# Substitutions in a minibinder against a bacterial PTS EIIB type-5 domain-containing protein

Target sequence: MADLATPPEHEATPQEEHPMSDYKSVTISKGRGGWGGPLVITPTADKPLIYSVTGGGIHPVAARIAELTGGQAFDGFKSSAPFDKIAVAVIDCGGTARVGVYPMKKVMTVDVHATSPAGPLASFIKEEIFVSGVGVNDVVEK

Starting binder sequence: QKRKEKLLKRAIKLFLELIEKIRNKEDNDKDDIEIIHIAMDIFDDALDIYEKNEDGDDEEVEEALERLIKFFEKMLKKYQ

This is the structural model for those sequences.
């Protein structure tokens, strides 16, 4: 499938029809000291965002996910978008509410910080929706 | 069922409601984003107190959760 970058061939049939967005999948595995996953992430037209909430702009892990999947990197630290538009949230924190809010809303969550579920919200943080300790090399094209 | 658990469930409900209202606001600004960060920080502080007092002093936990709930209720009025 073609990625969403604008290569020359995106105009294969200019035209009365537009091709569907060709999103690809990645598998994201826990890194050193991490927990959970692996997650398979495939953006869709309804959930296109790779939602980076690490501070300092788009985190390299979020950028890598966007690059491989065709999803839209979004700086969720300086602005916000509805939860239902998020293909995956990328966080870098150990705080219980900051770690828990995305799993509580059933948003796939990638944590750069190497953490495990703990505290009063731990029951929402399941290995099917959360993976931690993730670096750029833990994001692999499926 | 302990009162602290009822308060935690209410705090979670209000937190998620507040965060969702702000995230769904069409024209959110710097102040709206700041409130999200404050809400996360304050909730984390209360959850830390909850965790550190798991073995018995419910009064400190309940007071922390009650302050948190009042904050969320106040902020939710702003976004009605």
């Amino acid at each position: 499938m073609a990625d969403l970058a604008t290569p020359p061939e995106h105009e294969a049939t200019p035209q009365e029809e537009h091709p569907m967005s060709d999103y690809k999948s990645v598998t994201i595995s826990k890194g050193r000291g991490g927990w959970g996953g692996p997650l398979v992430i495939t953006p869709t037209a309804d959930k296109p965002l790779i939602y980076s909430v690490t501070g300092g702009g788009i985190h390299p892990v979020a950028a890598r996910i966007a690059e491989l999947t065709g999803g839209q990197a979004f700086d969720g630290f300086k602005s916000s978008a509805p939860f239902d538009k998020i293909a995956v949230a990328v966080i870098d924190c150990g705080g219980t509410a900051r770690v828990g809010v995305y799993p509580m809303k059933k948003v796939m969550t990638v944590d750069v910080h190497a953490t495990s579920p703990a505290g009063p919200l731990a029951s929402f943080i399941k290995e099917e929706i959360f993976v931690s300790g993730v670096g750029v090399n833990d994001v692999v094209e499926k | 069922q302990k009162r602290k658990e009822k308060l935690l469930k209410r705090a979670i409900k209000l937190f998620l409601e507040l965060i969702e209202k702000i995230r769904n606001k069409e024209d959110n600004d710097k102040d709206d984003i700041e409130i999200i960060h404050i809400a996360m920080d304050i909730f984390d502080d209360a959850l830390d107190i909850y965790e550190k007092n798991e073995d018995g002093d419910d009064e400190e936990v309940e007071e922390a959760l009650e302050r948190l709930i009042k904050f969320f209720e106040k902020m939710l009025k702003k976004y009605q």

The site on this PTS EIIB type-5 domain-containing protein comprised a helical surface spanning T96 to K105, the segment from F77 to F83, the strand residue Y51 and a loop bearing P120 and L121. The 80-residue binder faced it with helices 1 and 2. All structures and outcomes described here came from computational prediction, and no affinity was measured.

Each mutant was made from the running best and compared with it. Substitutions always refer to the binder.

## F15V+I33F

This pair was predicted to be strongly deleterious and was discarded. In the starting design, F15 in helix 1 rested against target V101, and I33 in helix 2 against target K78 and S79. The mutant could not be placed reliably on the target, so its contacts were unknown, and neither substitution could be blamed individually.

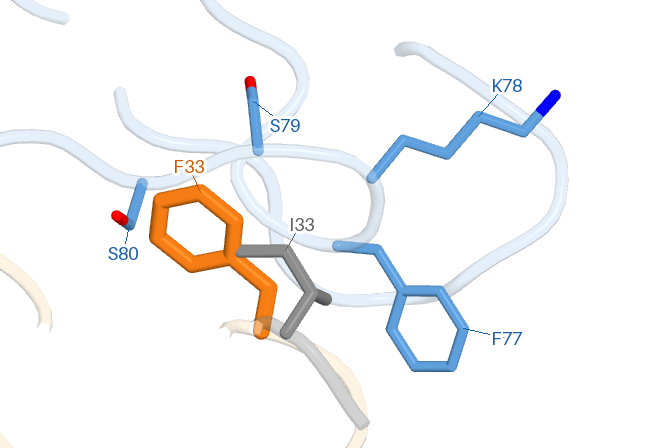
I33F overlaid on the earlier design's pose near target F77 to S80, with the old side chain gray, the new one orange and target residues blue. These views use one predicted model apiece and draw its polar contacts as dashes; the text follows the consensus of the predictions, so the two can differ.

## D44T

D44T was expected to reduce affinity sharply and was rejected. D44, in helix 2, had nestled against target G95, T96 and A97, hydrogen bonding to the backbone of T96 and A97. No reliable binding pose emerged with threonine. A carboxylate suits the exposed backbone amides at the start of a helix, and a short, neutral side chain was probably a poor replacement.

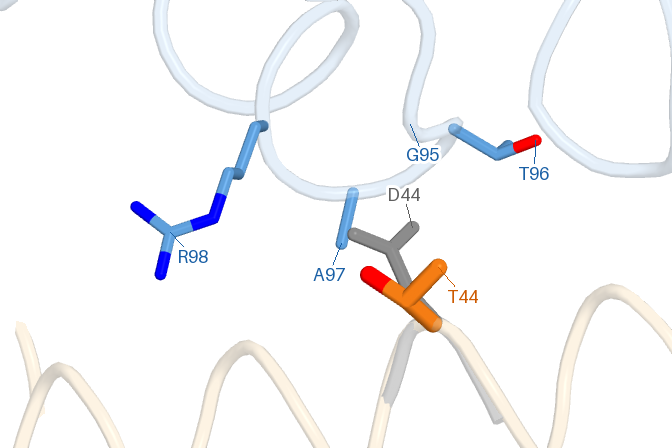
D44T overlaid on the earlier design's pose near target G95, T96, A97 and R98.

## D29T

D29T came out ahead in the prediction and became the running best. Neither aspartate nor threonine at this loop position made persistent contact with the target, so the contacts did not explain the gain.

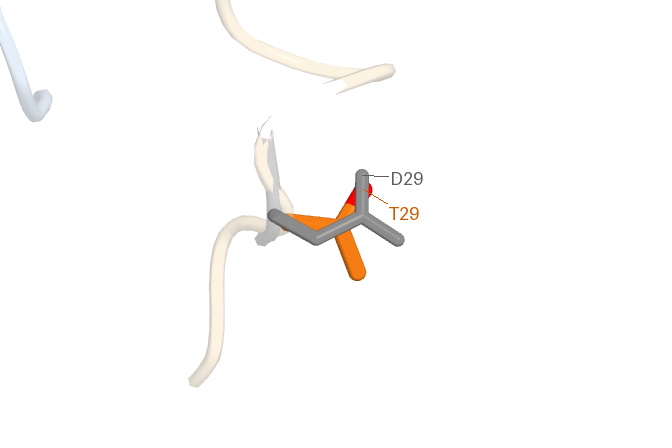
D29T, with no target residue near enough to be drawn.

## F43L

The F43L mutant was expected to be a much weaker binder and was not kept. Leucine, like phenylalanine, touched target A97 from helix 2, but binder L16 lost its contact with target K105. The phenyl ring may have helped to position the neighboring helix.

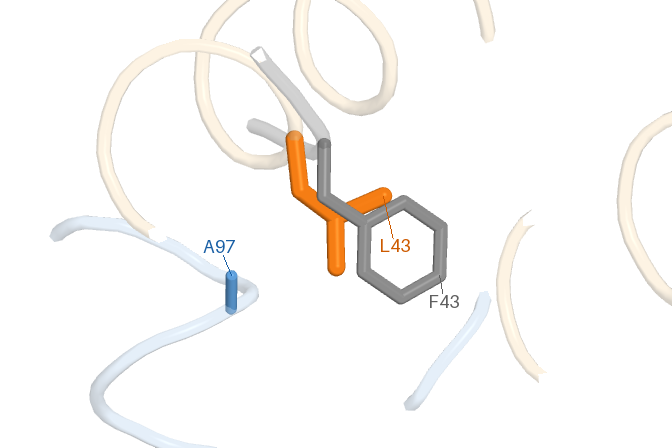
F43L beside target A97.

## D44S

D44S fell far behind in the prediction, and aspartate was retained. Whereas D44 had bonded to the backbone of target T96 and A97, the serine mutant had no dependable placement. Since serine is unbranched, the shared defect with threonine was more likely the missing carboxylate than crowding.

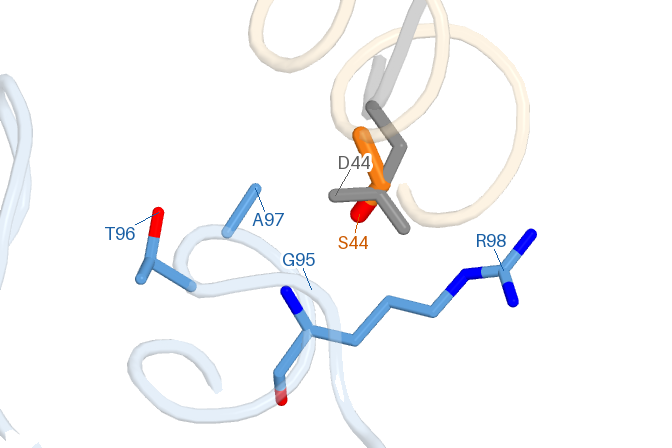
D44S with target G95, T96, A97 and R98.

## R23M

R23M was predicted to be beneficial and joined D29T in the running best. In helix 1, arginine had hydrogen bonded to target Y51 and Y102 and leaned on F83. Methionine gave up those bonds, still touched target Y51 and F83, and added S80 and A81. A flexible, nonpolar chain may have fitted this partly aromatic patch without the cost of burying a charge.

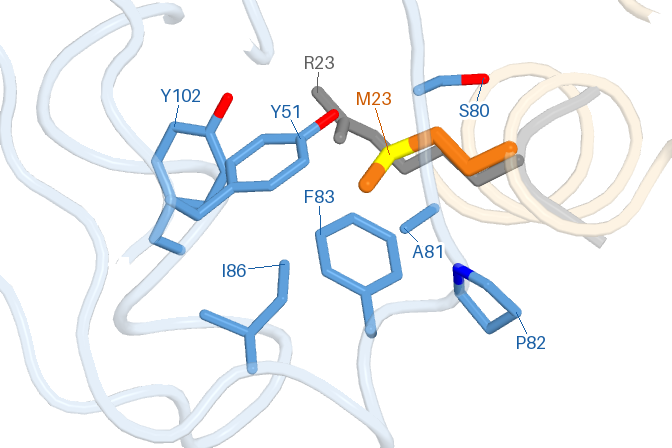
R23M among target Y51, S80, A81, F83 and Y102.

## I19Q+I22F

Together, these helix 1 substitutions were expected to reduce affinity, and they were dropped. Q19 kept isoleucine's contact with target F83 and added V101, while F22 pressed on target S80, which I22 had only grazed. Other contacts shifted: binder K25 gained a backbone hydrogen bond to target S80, but binder E20 lost target F83 and binder H37 exchanged its bond to target F77 for one to R98. The new contacts may have displaced better ones, although neither substitution was tested alone.

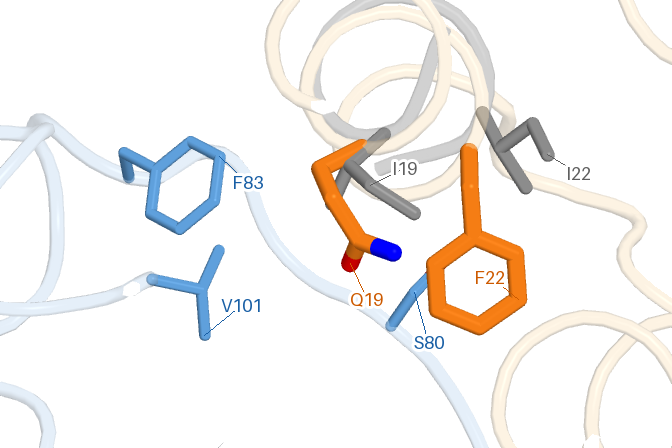
I19Q+I22F near target S80, F83 and V101.

## E20M

A large loss of affinity was predicted for E20M, which was rejected. E20, in helix 1, had touched target F83 and formed a salt bridge with target K105. Methionine lay against the same residues but could not pair with the lysine's charge, suggesting that the salt bridge was the important feature.

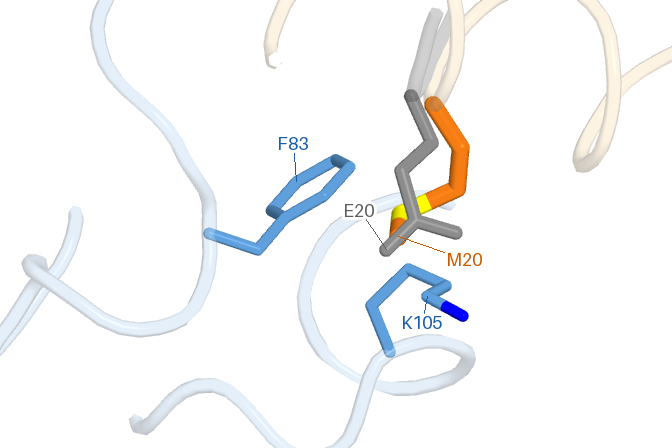
E20M beside target F83 and K105.

## I33G

I33G was predicted to be strongly deleterious and was set aside. Isoleucine had covered target K78, S79 and S80, whereas glycine made no lasting contact. New interactions from binder H37 and E51 did not compensate. Lost packing was a likely cause, perhaps compounded by glycine's tendency to destabilize helices.

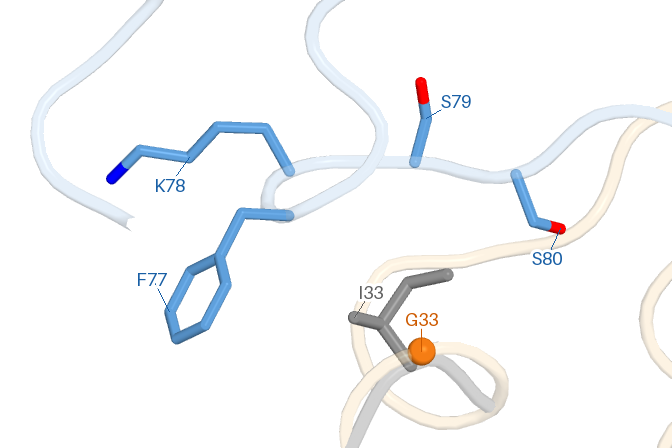
I33G next to target F77, K78, S79 and S80.

## I33R+E51Y

This mutant came out behind in the prediction and was not adopted. R33 retained contact with target K78 and S79 and hydrogen bonded to the K78 backbone, but lacked isoleucine's contact with S80. Farther along helix 2, the new tyrosine settled on target G119, which glutamate had only brushed. Binder H37 lost its bond to the target F77 backbone. A poorer fit along that loop was plausible, but the substitutions' effects could not be separated.

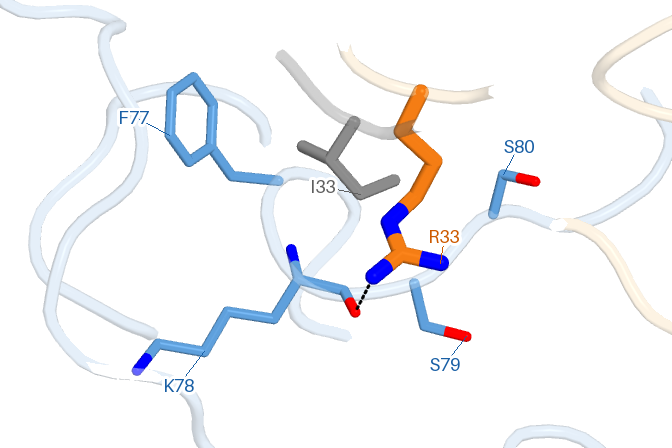
I33R next to target F77, K78, S79 and S80.

## M40W+E63K

M40W+E63K was expected to enhance affinity, and both substitutions entered the running best. In helix 2, M40 had contacted target R98 and V101, and tryptophan extended this to A97 and Y102. Position 63, in helix 3, had no sustained target contact before or after. Among other shifts, binder I12 reached target M104 and binder N28 bonded to the target S80 backbone, while binder M23 traded target Y51 for P82. The broad indole ring may have covered the target helix more fully, but a contribution from E63K could not be excluded.

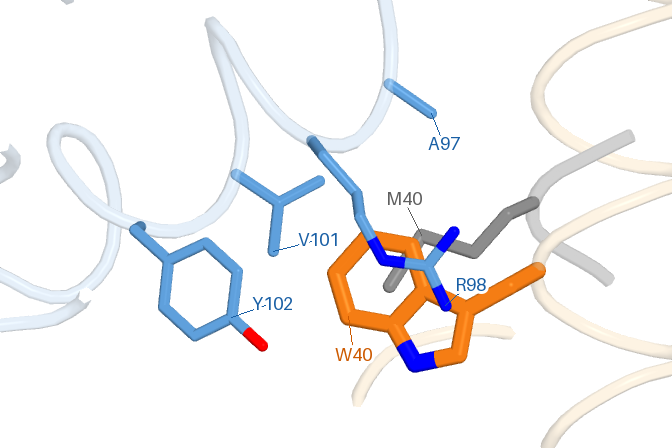
M40W against target A97, R98, V101 and Y102.

## F43Y

The prediction put F43Y far behind, so phenylalanine stayed. F43 now contacted target V101, and tyrosine touched A97 as well. However, binder F15, L16 and I19 lost their respective contacts with target V101, K105 and F83. As with leucine, changing this residue appeared to disturb the seating of helix 1, here through a single added hydroxyl.

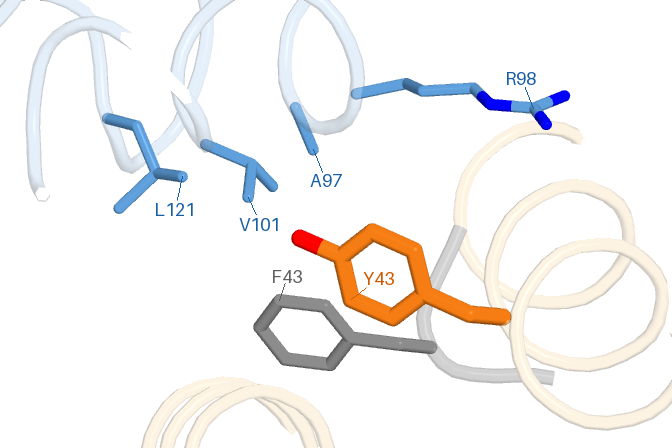
F43Y near target A97, R98, V101 and L121.

## E54A

E54A was predicted to be neutral, leaving the running best unchanged. This loop position did not consistently engage the target as either glutamate or alanine, in keeping with a minor role at the interface.

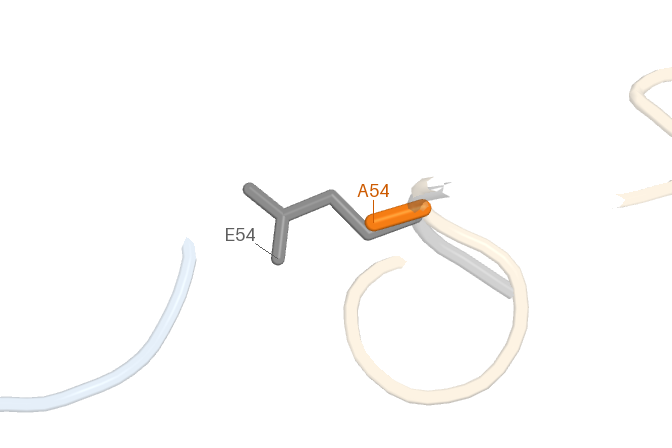
E54A, with no target residue within drawing range.

## H37N

Little change in affinity was expected from H37N, and it was not carried forward. Histidine, in helix 2, had rested on target F77 and hydrogen bonded to its backbone. Asparagine preserved only the bond, which suggested that the ring's packing was dispensable.

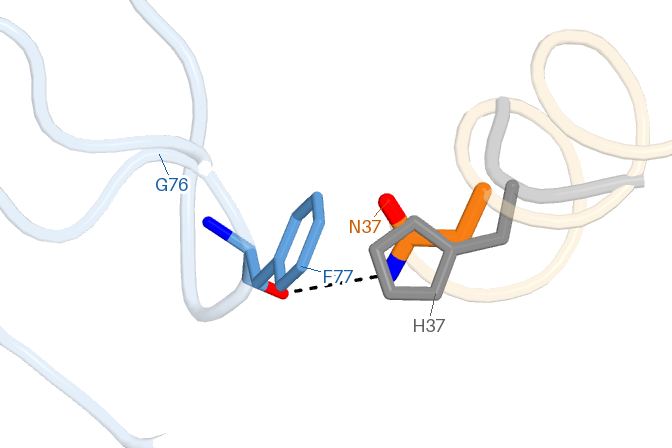
H37N beside target G76 and F77.

## K30E+D44E

This pair came out about level in the prediction and was not retained. Position 30, in helix 2, had no regular target partner with either charge. E44 reproduced aspartate's bonds to the target T96 and A97 backbone, kept the A97 contact and also touched G95. Alongside the threonine and serine results, this suggested that the carboxylate mattered more than its exact reach.

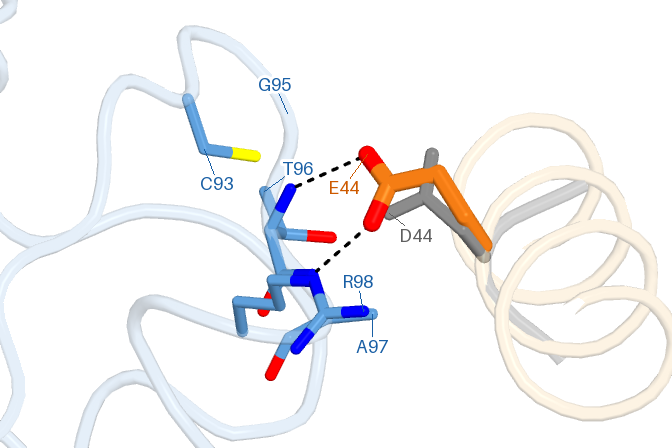
D44E with target C93, G95, T96, A97 and R98.

## F15M

F15M was expected to give a much weaker binder and was discarded. Methionine scarcely reached target V101, where the phenyl ring had rested. Binder I19 also lost target F83, and binder N28 lost its bond to the target S80 backbone. The ring's rigid bulk probably supported the surrounding interface, a reading compatible with F15V+I33F.

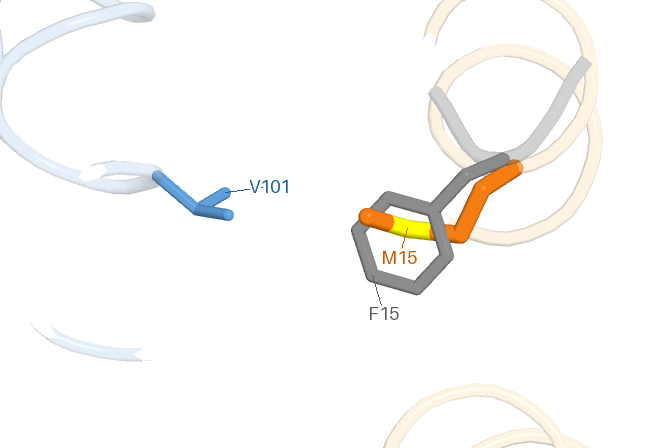
F15M beside target V101.

## K30E+H37N

The combination was predicted to be neutral, and the running best stood. Position 30 again made no persistent contact, and N37 kept the bond to the target F77 backbone without histidine's packing, as it had alone.

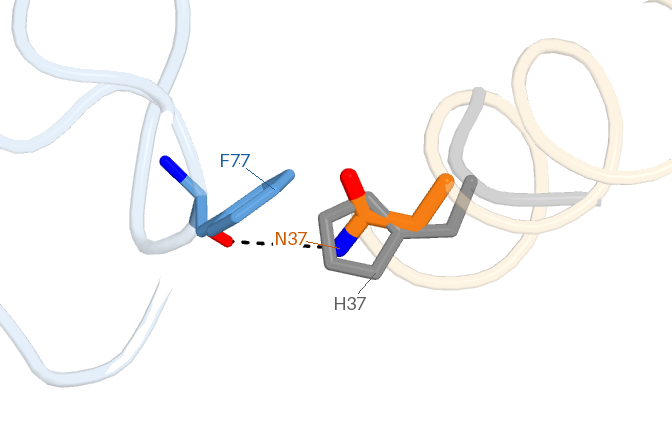
H37N, from K30E+H37N, beside target F77.

## M23R

The M23R reversion was predicted to be strongly deleterious, so methionine remained. M23 had lain along target S80, A81, P82 and F83. Arginine hydrogen bonded to target Y51 and the A81 backbone but packed only against F83, and binder N28 lost its bond to the target S80 backbone. The exchange in both directions suggested that close nonpolar packing was worth more here than arginine's hydrogen bonds.

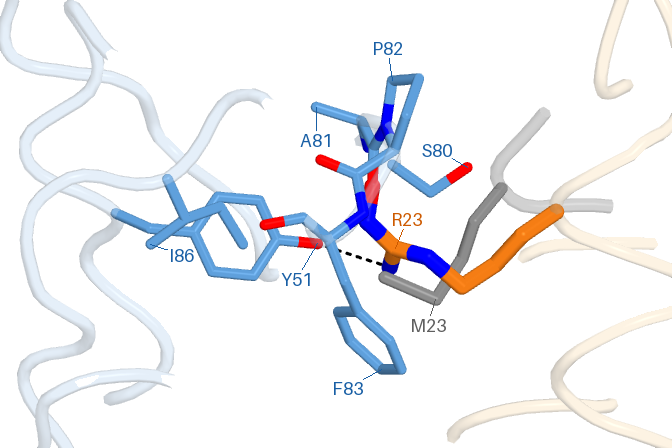
M23R among target Y51, S80, A81, P82 and F83.

## D31E+H37N

D31E+H37N was expected to leave affinity about the same and was not adopted. Neither acidic residue at position 31, in helix 2, held a target contact. N37 once more kept the bond to target F77 without the packing, and a new contact between binder L8 and target P120 brought no evident benefit.

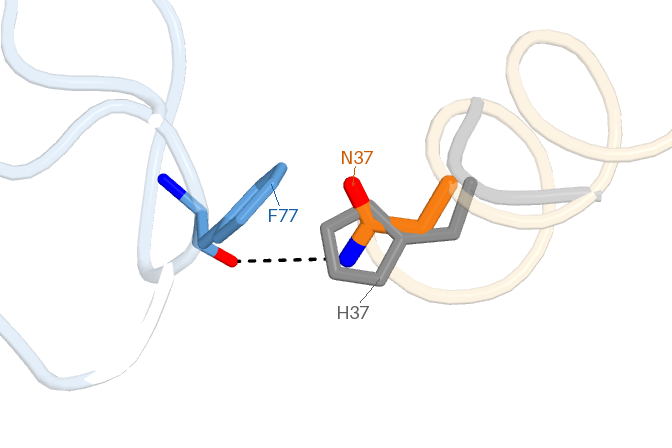
H37N, from D31E+H37N, beside target F77.

## The final design and what the target favored

The overall best design was R23M+D29T+M40W+E63K. It came out far ahead of the starting design in the prediction, with a confidently modelled interface.

Final binder sequence: QKRKEKLLKRAIKLFLELIEKIMNKEDNTKDDIEIIHIAWDIFDDALDIYEKNEDGDDEEVEKALERLIKFFEKMLKKYQ

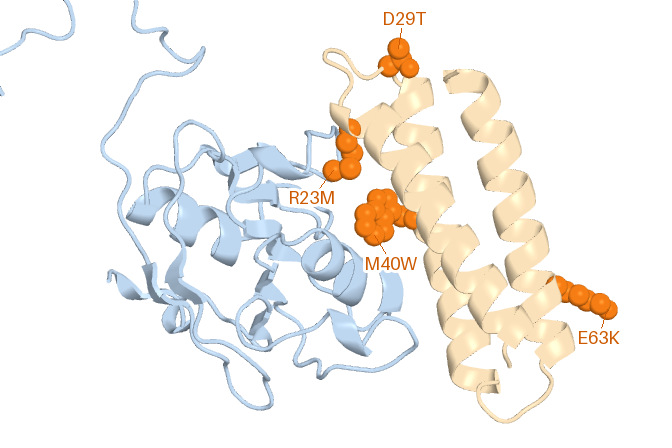
The whole final complex, with the target pale blue, the binder pale orange and side chains that differ from the start shown as orange spheres.

The predictions favored a hydrophobic center over the target helix, with binder F15 and F43 against target V101 and binder W40 spread across target A97, R98, V101 and Y102, although tryptophan was only introduced together with E63K. On the adjoining target segment, they favored methionine at binder position 23 against target S80 to F83, and isoleucine at position 33 against target S79. Binder I12, L16, L47 and Y50 extended the interface but were never varied.

The favored polar anchors were a carboxylate at binder position 44, facing the target T96 and A97 backbone, and glutamate at position 20, paired with target K105. Histidine or asparagine at position 37 served equally to bond with the target F77 backbone. Threonine at position 29 was preferred for reasons the contacts did not reveal.

The predictions argued against neutral replacements for binder E20 or D44, glycine at 33, arginine at 23, and even conservative changes to F15 or F43. They did not reward added contacts for their own sake, and favored broader packing with the acidic anchors and phenyl rings left in place.